Scientist: The target is a metalloregulator ArsR/SmtB family transcription factor.

Target sequence: MRIFDILGDPVRRRILELLGTREMSAGELVEAIRGEFGISQPAVSQHLRVLREGGLSVVRAEAQRRLYTLRAEPLAEIEAWLAGFHTKPAKASDKKLRKEAKHGKKRKKHKAALAHLPKVPKRRKSKS

Starting minibinder: SILESFKKFLKSLKAERGDDDDEIDDLLDLIEEFEETEDEKEKEKLAKIITKKASKIIKRLFQ

Co-folded model of the target and the binder:
Amino acid sequence: MRIFDILGDPVRRRILELLGTREMSAGELVEAIRGEFGISQPAVSQHLRVLREGGLSVVRAEAQRRLYTLRAEPLAEIEAWLAGFHTKPAKASDKKLRKEAKHGKKRKKHKAALAHLPKVPKRRKSKS
Amino acid sequence: SILESFKKFLKSLKAERGDDDDEIDDLLDLIEEFEETEDEKEKEKLAKIITKKASKIIKRLFQ
């Protein structure tokens, strides 16, 4: 499951926001989320399961309670992805190229304004 | 793809908060330009801007 799919749901983002302030029981989370979003208790419980299975929360037993805590490790994956955003050599990713056929269209259709720049025949052959 | 998942996530944020979405719209536009651009220097420039704006948005989620 992708981290952004998990974060794309406003209910799950609110749960994470609450857990960012303190540890909370399942009952406390259900009460807060039902009151704010008007969704069913099974729907809240399903969101909690998605967060836990995605690694964004952990649950521990304490006495007769289950306490949820935020886990930030999956967020570090976002940072790693962003850091690699501009370093990936295109040639190493042949599979990625299969849907980049769009790059054959960009030159005159959508971005005519961009075409006014002398599109650099800097073809890398200027490397010494 | 992670980038498509990220775009979908950004659109969800925009729909939720409407008024503060100029930053999100700007980021979405930058991502689309990044996908369309083949010039590696221009892609690198866009990637730096995208990374900076994305990190800011992600950090705000947990504030």
């Amino acid at each position: 499951m992708r981290i952004f799919d998990i974060l794309g749901d406003p209910v799950r983002r609110r749960i994470l926001e609450l857990l960012g302030t303190r540890e909370m029981s399942a009952g406390e989370l259900v009460e807060a989320i039902r009151g704010e979003f008007g969704i069913s208790q099974p729907a809240v419980s399903q969101h909690l399961r998605v967060l836990r299975e995605g690694g964004l929360s952990v649950v521990r037993a304490e006495a007769q309670r289950r306490l949820y805590t935020l886990r930030a490790e999956p967020l570090a994956e976002i940072e790693a992805w962003l850091a690699g955003f501009h370093t990936k050599p295109a040639k190493a990713s042949d599979k990625k190229l299969r849907k980049e056929a769009k790059h054959g269209k960009k030159r005159k259709k959508h971005k005519a304004a961009l075409a006014h720049l002398p599109k650099v025949p800097k073809r890398r052959k200027s490397k010494s | 793809s992670i980038l498509e998942s990220f775009k979908k996530f950004l659109k969800s944020l925009k729909a939720e908060r409407g008024d503060d979405d100029d930053e999100i719209d700007d980021l979405l536009d930058l991502i689309e330009e990044f996908e369309e651009t083949e010039d590696e220097k221009e892609k690198e420039k866009l990637a730096k801007i995208i990374t900076k704006k994305a990190s800011k948005i992600i950090k705000r989620l947990f504030q």

All structures and outcomes here are a model's predictions, plausible but untested by experiment.

What happens when the binder takes the mutations I2K and L13T?

Colleague: It is a poorer predicted binder than the start, which remains our reference. In the binder's first helix, I2 rests against target F4 and W81, and L13 against target R13. The mutant cannot be placed reliably, perhaps because charged and polar side chains suit these nonpolar contacts less well.

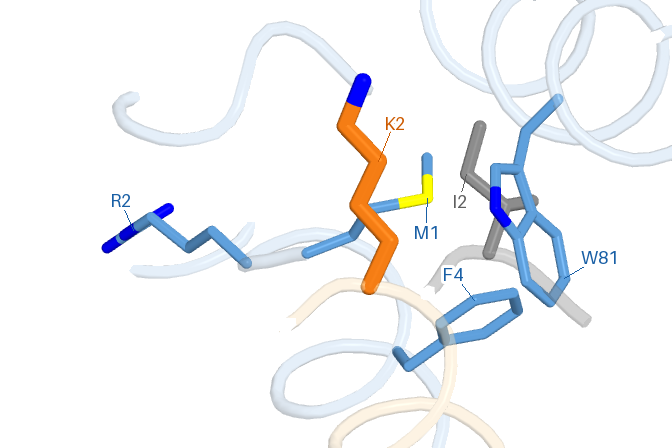
I2K near target F4 and W81, with the old side chain gray, the new one orange and target residues blue. In every panel, a dashed line is a polar contact in that particular model; the description keeps to bonds found in a majority of the models.

Scientist: What about L3A with F9N?

Colleague: That design underperforms badly in silico, with no trustworthy pose. Binder L3 normally meets target W81 and F85, while F9 meets target F4 and L7. Both mutations remove hydrophobic surface, so either could be responsible.

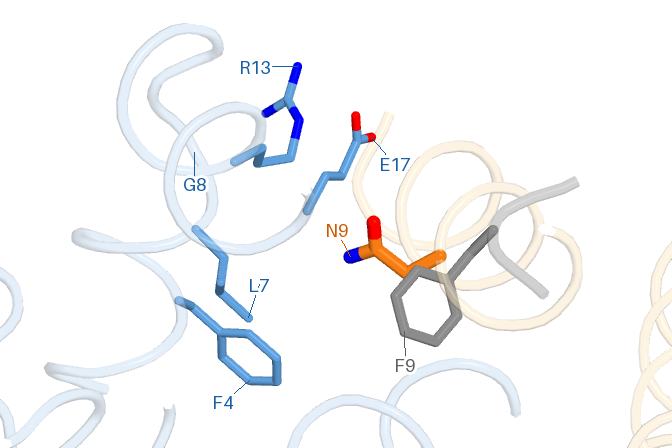
F9N beside target F4, L7 and G8.

Scientist: And F6L with F34L?

Colleague: The pair makes a poorer predicted binder. Binder L6 keeps target F4 but loses W81, while L34, in the second helix, still reaches target F85. The binder shifts, and its T51 loses a hydrogen bond to the target's L82 backbone. Aromatic rings may fill this surface better.

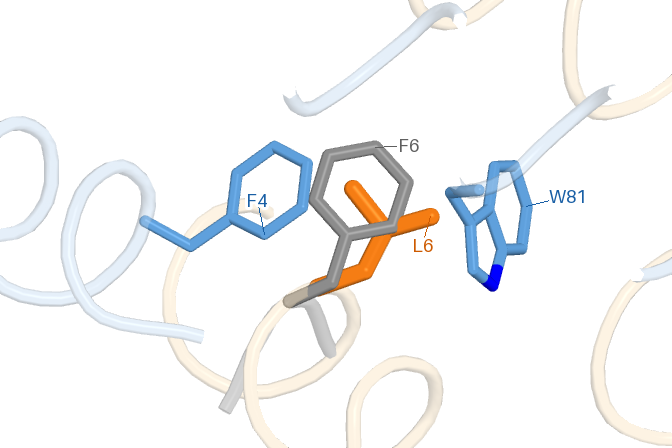
F6L beside target F4 and W81, with the old binder overlaid on the new pose.

Scientist: How do E38T and K41N fare?

Colleague: They leave predicted binding about level. Binder loop position 38 has no lasting target contact either way. N41, in the third helix, newly reaches target K95 in a shifted pose, without evident benefit.

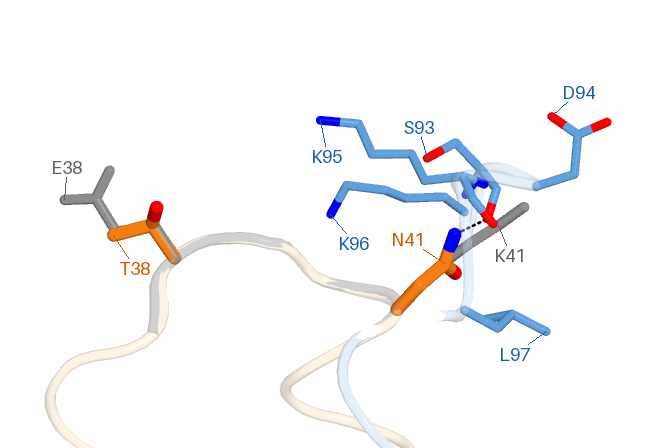
K41N and E38T with target D94, K95 and K96.

Scientist: And E36Q with E38R?

Colleague: In silico, this design roughly matches the reference, which stays. Binder E36 only grazes target K106, and neither new residue holds a contact. The pose moves and binder L61 settles against target R13, to little effect.

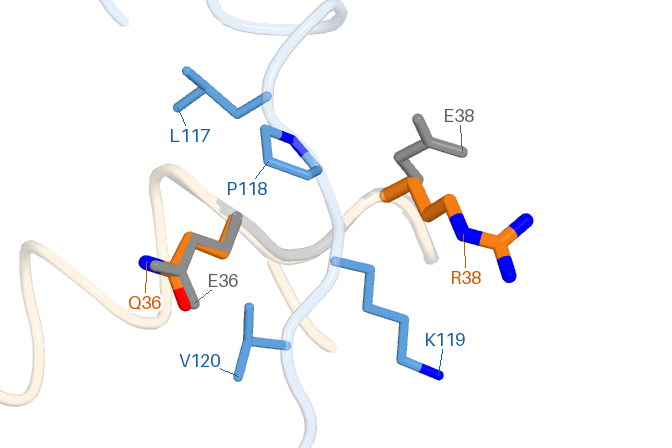
E36Q and E38R with target L117 through V120.

Scientist: What do S12F and L61E do?

Colleague: They make a much poorer predicted binder, whose placement is uncertain. Binder S12 normally hydrogen-bonds to the target's G8 backbone, and L61, late in the third helix, brushes target L7 and R13. A rigid ring may fit badly at 12, or a charge may be unwelcome beside target L7.

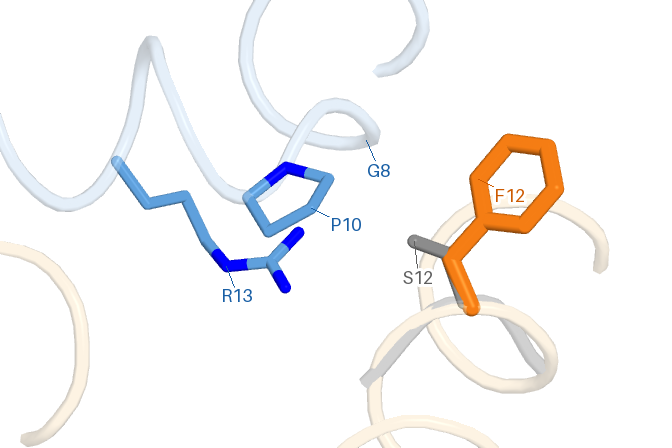
S12F overlaid on the earlier pose, near target G8, P10 and R13.

Scientist: What comes of E16D and I24V?

Colleague: They give a better predicted binder, which becomes the reference. Binder D16, like the glutamate, lies against target P10 and forms a salt bridge with R13. Binder S12 gains hydrogen bonds to that arginine, possibly because the shorter acid positions it more favorably. Position 24 stays off the interface, though its contribution cannot be separated.

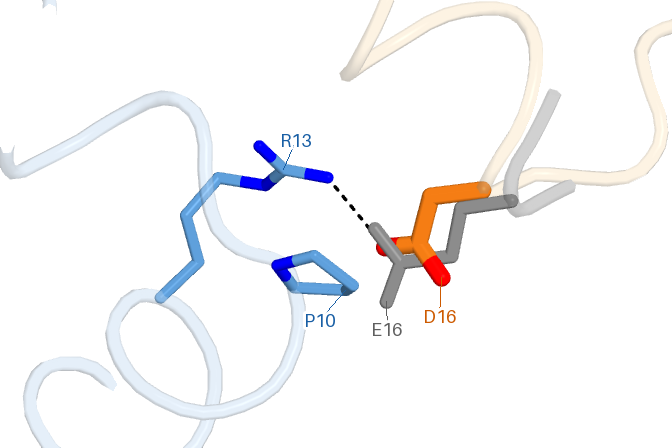
E16D beside target P10 and R13.

Scientist: How about E40L with A47L?

Colleague: This design underperforms heavily in silico. In the binder's third helix, A47 sits against target F85 and H86, whereas leucine meets L82 and F85. The binder moves, its I50 and A54 losing hold of target F85 and L82. Position 40 has no stable contact either way, so suspicion falls on L47.

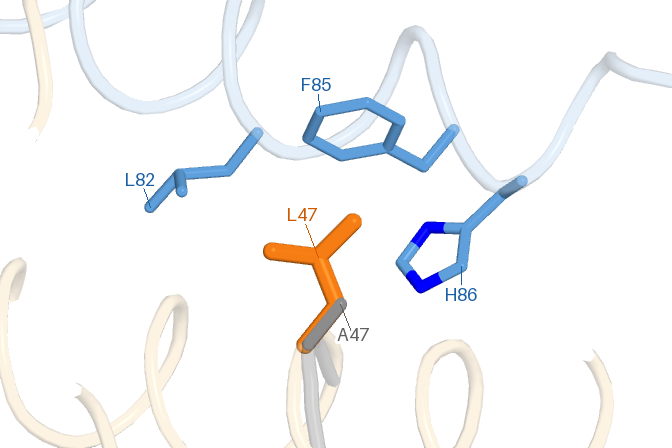
A47L with target L82, F85 and H86.

Scientist: And K48R with L61A?

Colleague: The result is a poorer predicted binder. Either residue at binder position 48 leans on target H86. Binder L61 lightly touches target R13 and E17, but alanine only skims E17, and the pose changes. The lost bulk may matter, though such faint contacts explain little.

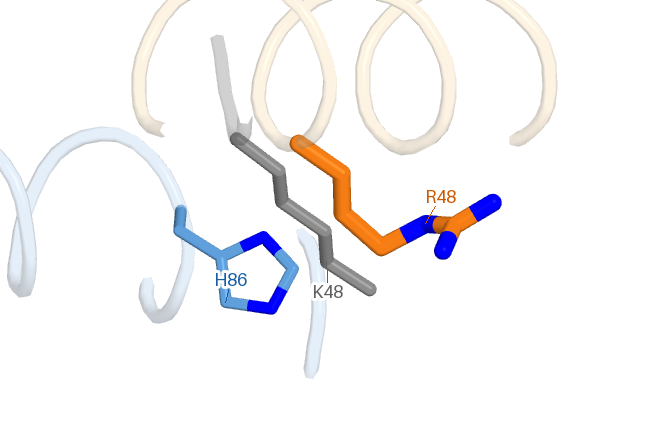
K48R beside target H86.

Scientist: What if A47L comes with E38D?

Colleague: It is a far poorer predicted binder. Binder position 38 remains away from the interface, and L47 touches target F85 and H86 just as alanine does. The contacts do not explain the drop.

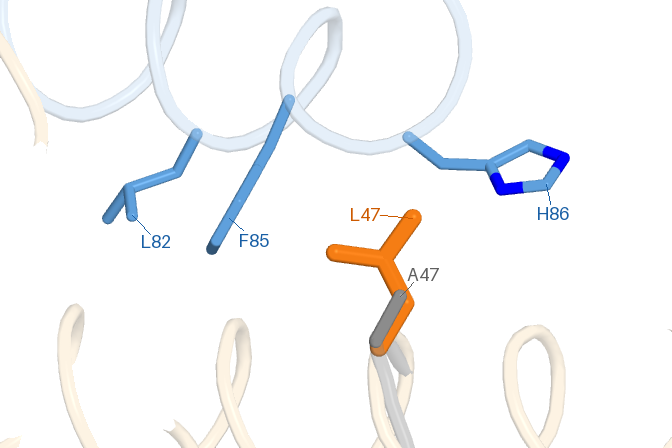
A47L near target L82, F85 and H86, with the old binder overlaid on the new pose.

Scientist: And A47L with K48Q?

Colleague: That also underperforms severely in silico. Binder L47 keeps alanine's partners, but the pose shifts, Q48 lets go of target H86, and binder I50 leaves target F85. Three large losses with different companion mutations point to leucine at 47 as the likely cause.

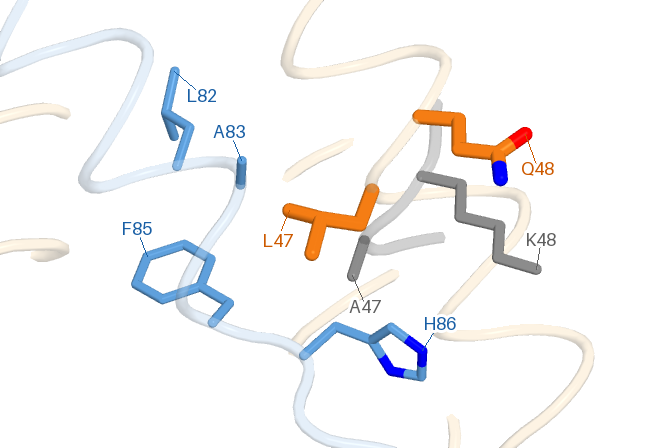
A47L and K48Q with target L82, A83, F85 and H86.

Scientist: What happens with I2W and A47W?

Colleague: The design is about even with the reference in silico and is not kept. Binder W2 adds target I3 and E77 to isoleucine's M1, F4 and W81. Binder W47 lies against target W81 and L82 and hydrogen-bonds to the backbone at L82 and F85. Binder L3 and I50 both lose target F85, perhaps cancelling the gains. So size alone may not be leucine's problem at 47.

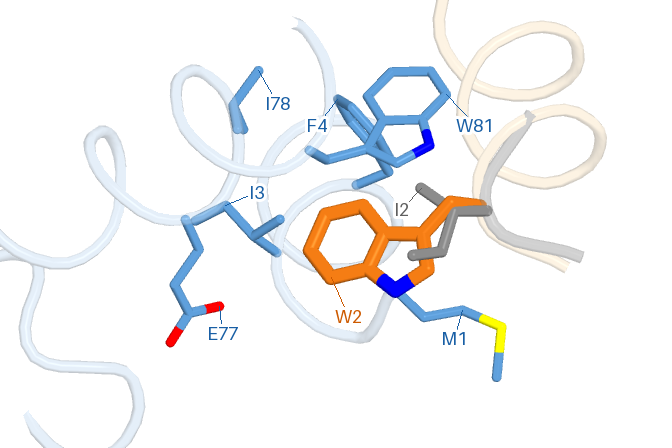
I2W among target M1, I3, F4, E77 and W81.

Scientist: How do F6I and L13G fare?

Colleague: They yield a much poorer predicted binder with no dependable pose. The binder gives up the ring that meets target F4 and W81, and the side chain that meets target R13. Glycine may also loosen the first helix.

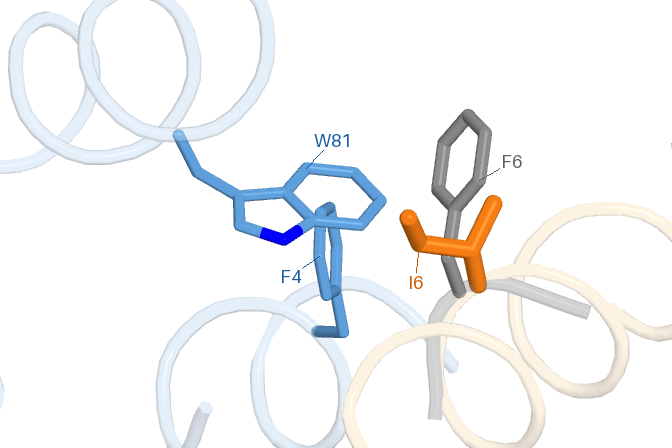
F6I overlaid on the earlier pose, beside target F4 and W81.

Scientist: What about I2M with S5D?

Colleague: This design outperforms the reference in silico, and both mutations carry forward. Binder M2 keeps target F4 and W81 but drops M1. Binder D5 retains serine's contact with target F4 and adds a salt bridge to target R2. That charge pair plausibly helps, although methionine may contribute too. In the adjusted pose, binder S12 loses its backbone hydrogen bond to target R13.

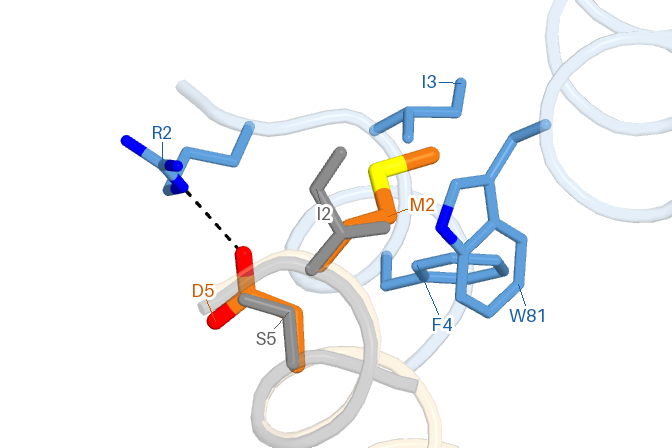
I2M and S5D with target R2, F4 and W81.

Scientist: And F9T with S12T?

Colleague: The pair underperforms by a wide margin in silico and cannot be placed with confidence. Threonine probably cannot replace binder F9's ring against target F4 and L7. It keeps a hydroxyl at 12, where serine bonds to target G8, but two beta-branched residues may strain the helix.

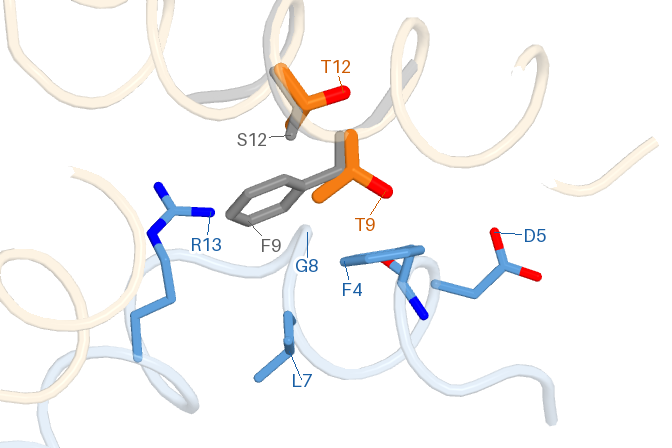
F9T and S12T near target F4, L7 and G8.

Scientist: What do D5E and S55N do?

Colleague: They make a far poorer predicted binder. Binder E5 still touches target F4, but loses the bridge to target R2 and approaches the target's own negatively charged D5. Binder S55 hydrogen-bonds to target E79, whereas asparagine merely grazes E79 and L82. Binder L61 also slips off target L7 and R13. Side-chain length seems to matter at one or both polar sites.

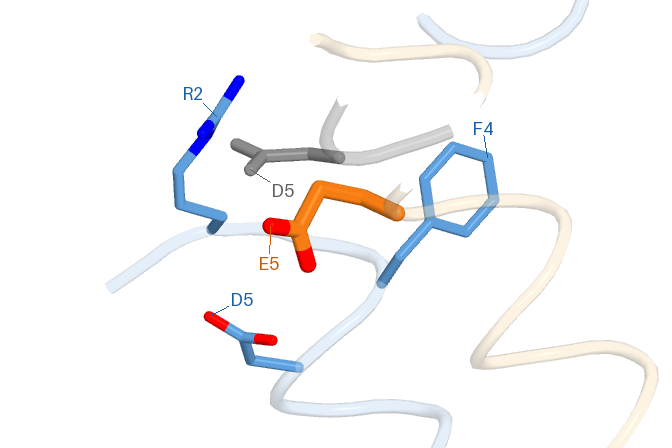
Binder D5E with target R2, F4 and D5.

Scientist: How about I50A and R60Y?

Colleague: In silico, they underperform sharply. Binder A50 still reaches target F85, presumably covering less of it, and Y60 loses arginine's faint touch on target E17. As the pose moves, binder F6 gains target L82, but binder L61 and F62 lose target L7 and L56, suggesting a less well seated third helix.

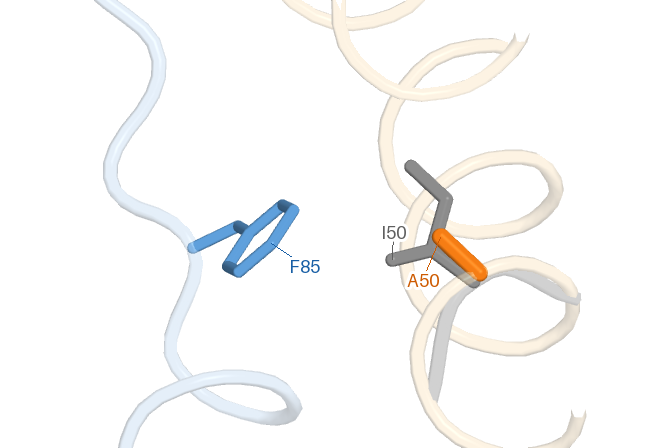
I50A beside target F85.

Scientist: And L13K with D16L?

Colleague: That is a much poorer predicted binder. Both positions lose their contacts around target P10 and R13, including the salt bridge, and the hydrogen bonds from binder S12 and S55 go too. Removing an acid and adding a positive charge probably makes this patch repel the arginine.

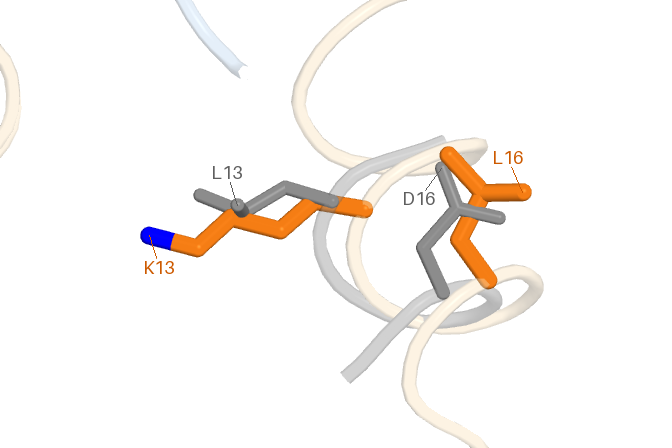
D16L and L13K, with no target residue near enough to be drawn.

Scientist: What comes of S12K and K48R?

Colleague: They outperform the reference in silico and are kept. Binder K12 rests against target G8 without serine's hydrogen bond, so that bond appears dispensable. In the shifted pose, binder R48 lies against target H86, which the lysine only brushes. K48R also appears in the poorer design with L61A, so neither mutation can take sole credit.

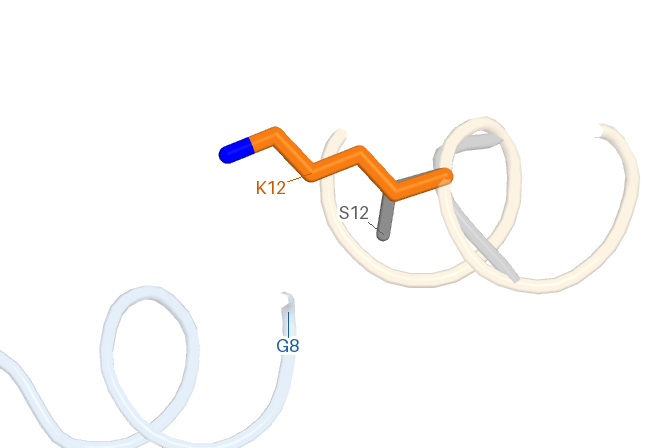
S12K beside target G8.

Scientist: Which design is best overall?

Colleague: This one, a far better predicted binder than the start, with a confidently modelled interface. It carries I2M, S5D, S12K, E16D, I24V and K48R.

Final sequence: SMLEDFKKFLKKLKADRGDDDDEVDDLLDLIEEFEETEDEKEKEKLARIITKKASKIIKRLFQ

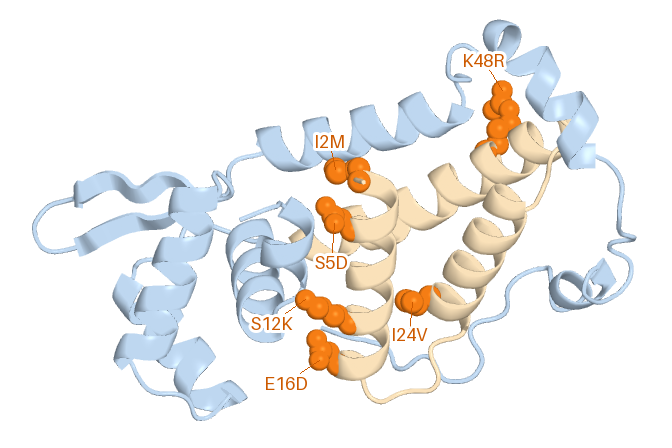
The final complex, with the target pale blue, the binder pale orange and the mutated side chains as orange spheres.

Scientist: So what does this target want from a binder?

Colleague: The predictions favor a broad hydrophobic face. Binder M2, L3, F6 and F9 cover target F4, L7, W81 and F85, with rings apparently preferred at 6 and 9. Binder F34, A47, I50, T51 and A54 gather around target L82 and F85, while binder I58, L61 and F62 extend the face to target I78, L7 and L16.

Around it, they favor short acids at binder 5 and 16 facing target R2 and R13, leucine at 13, and serine at 55 for target E79. Lysine at 12 and arginine at 48 do well together.

They argue against leucine at binder 47, against shrinking the hydrophobic side chains or making them polar, and against replacing the leucine and acid beside target R13. Most of these lessons come from paired mutations, so each position's share remains an inference.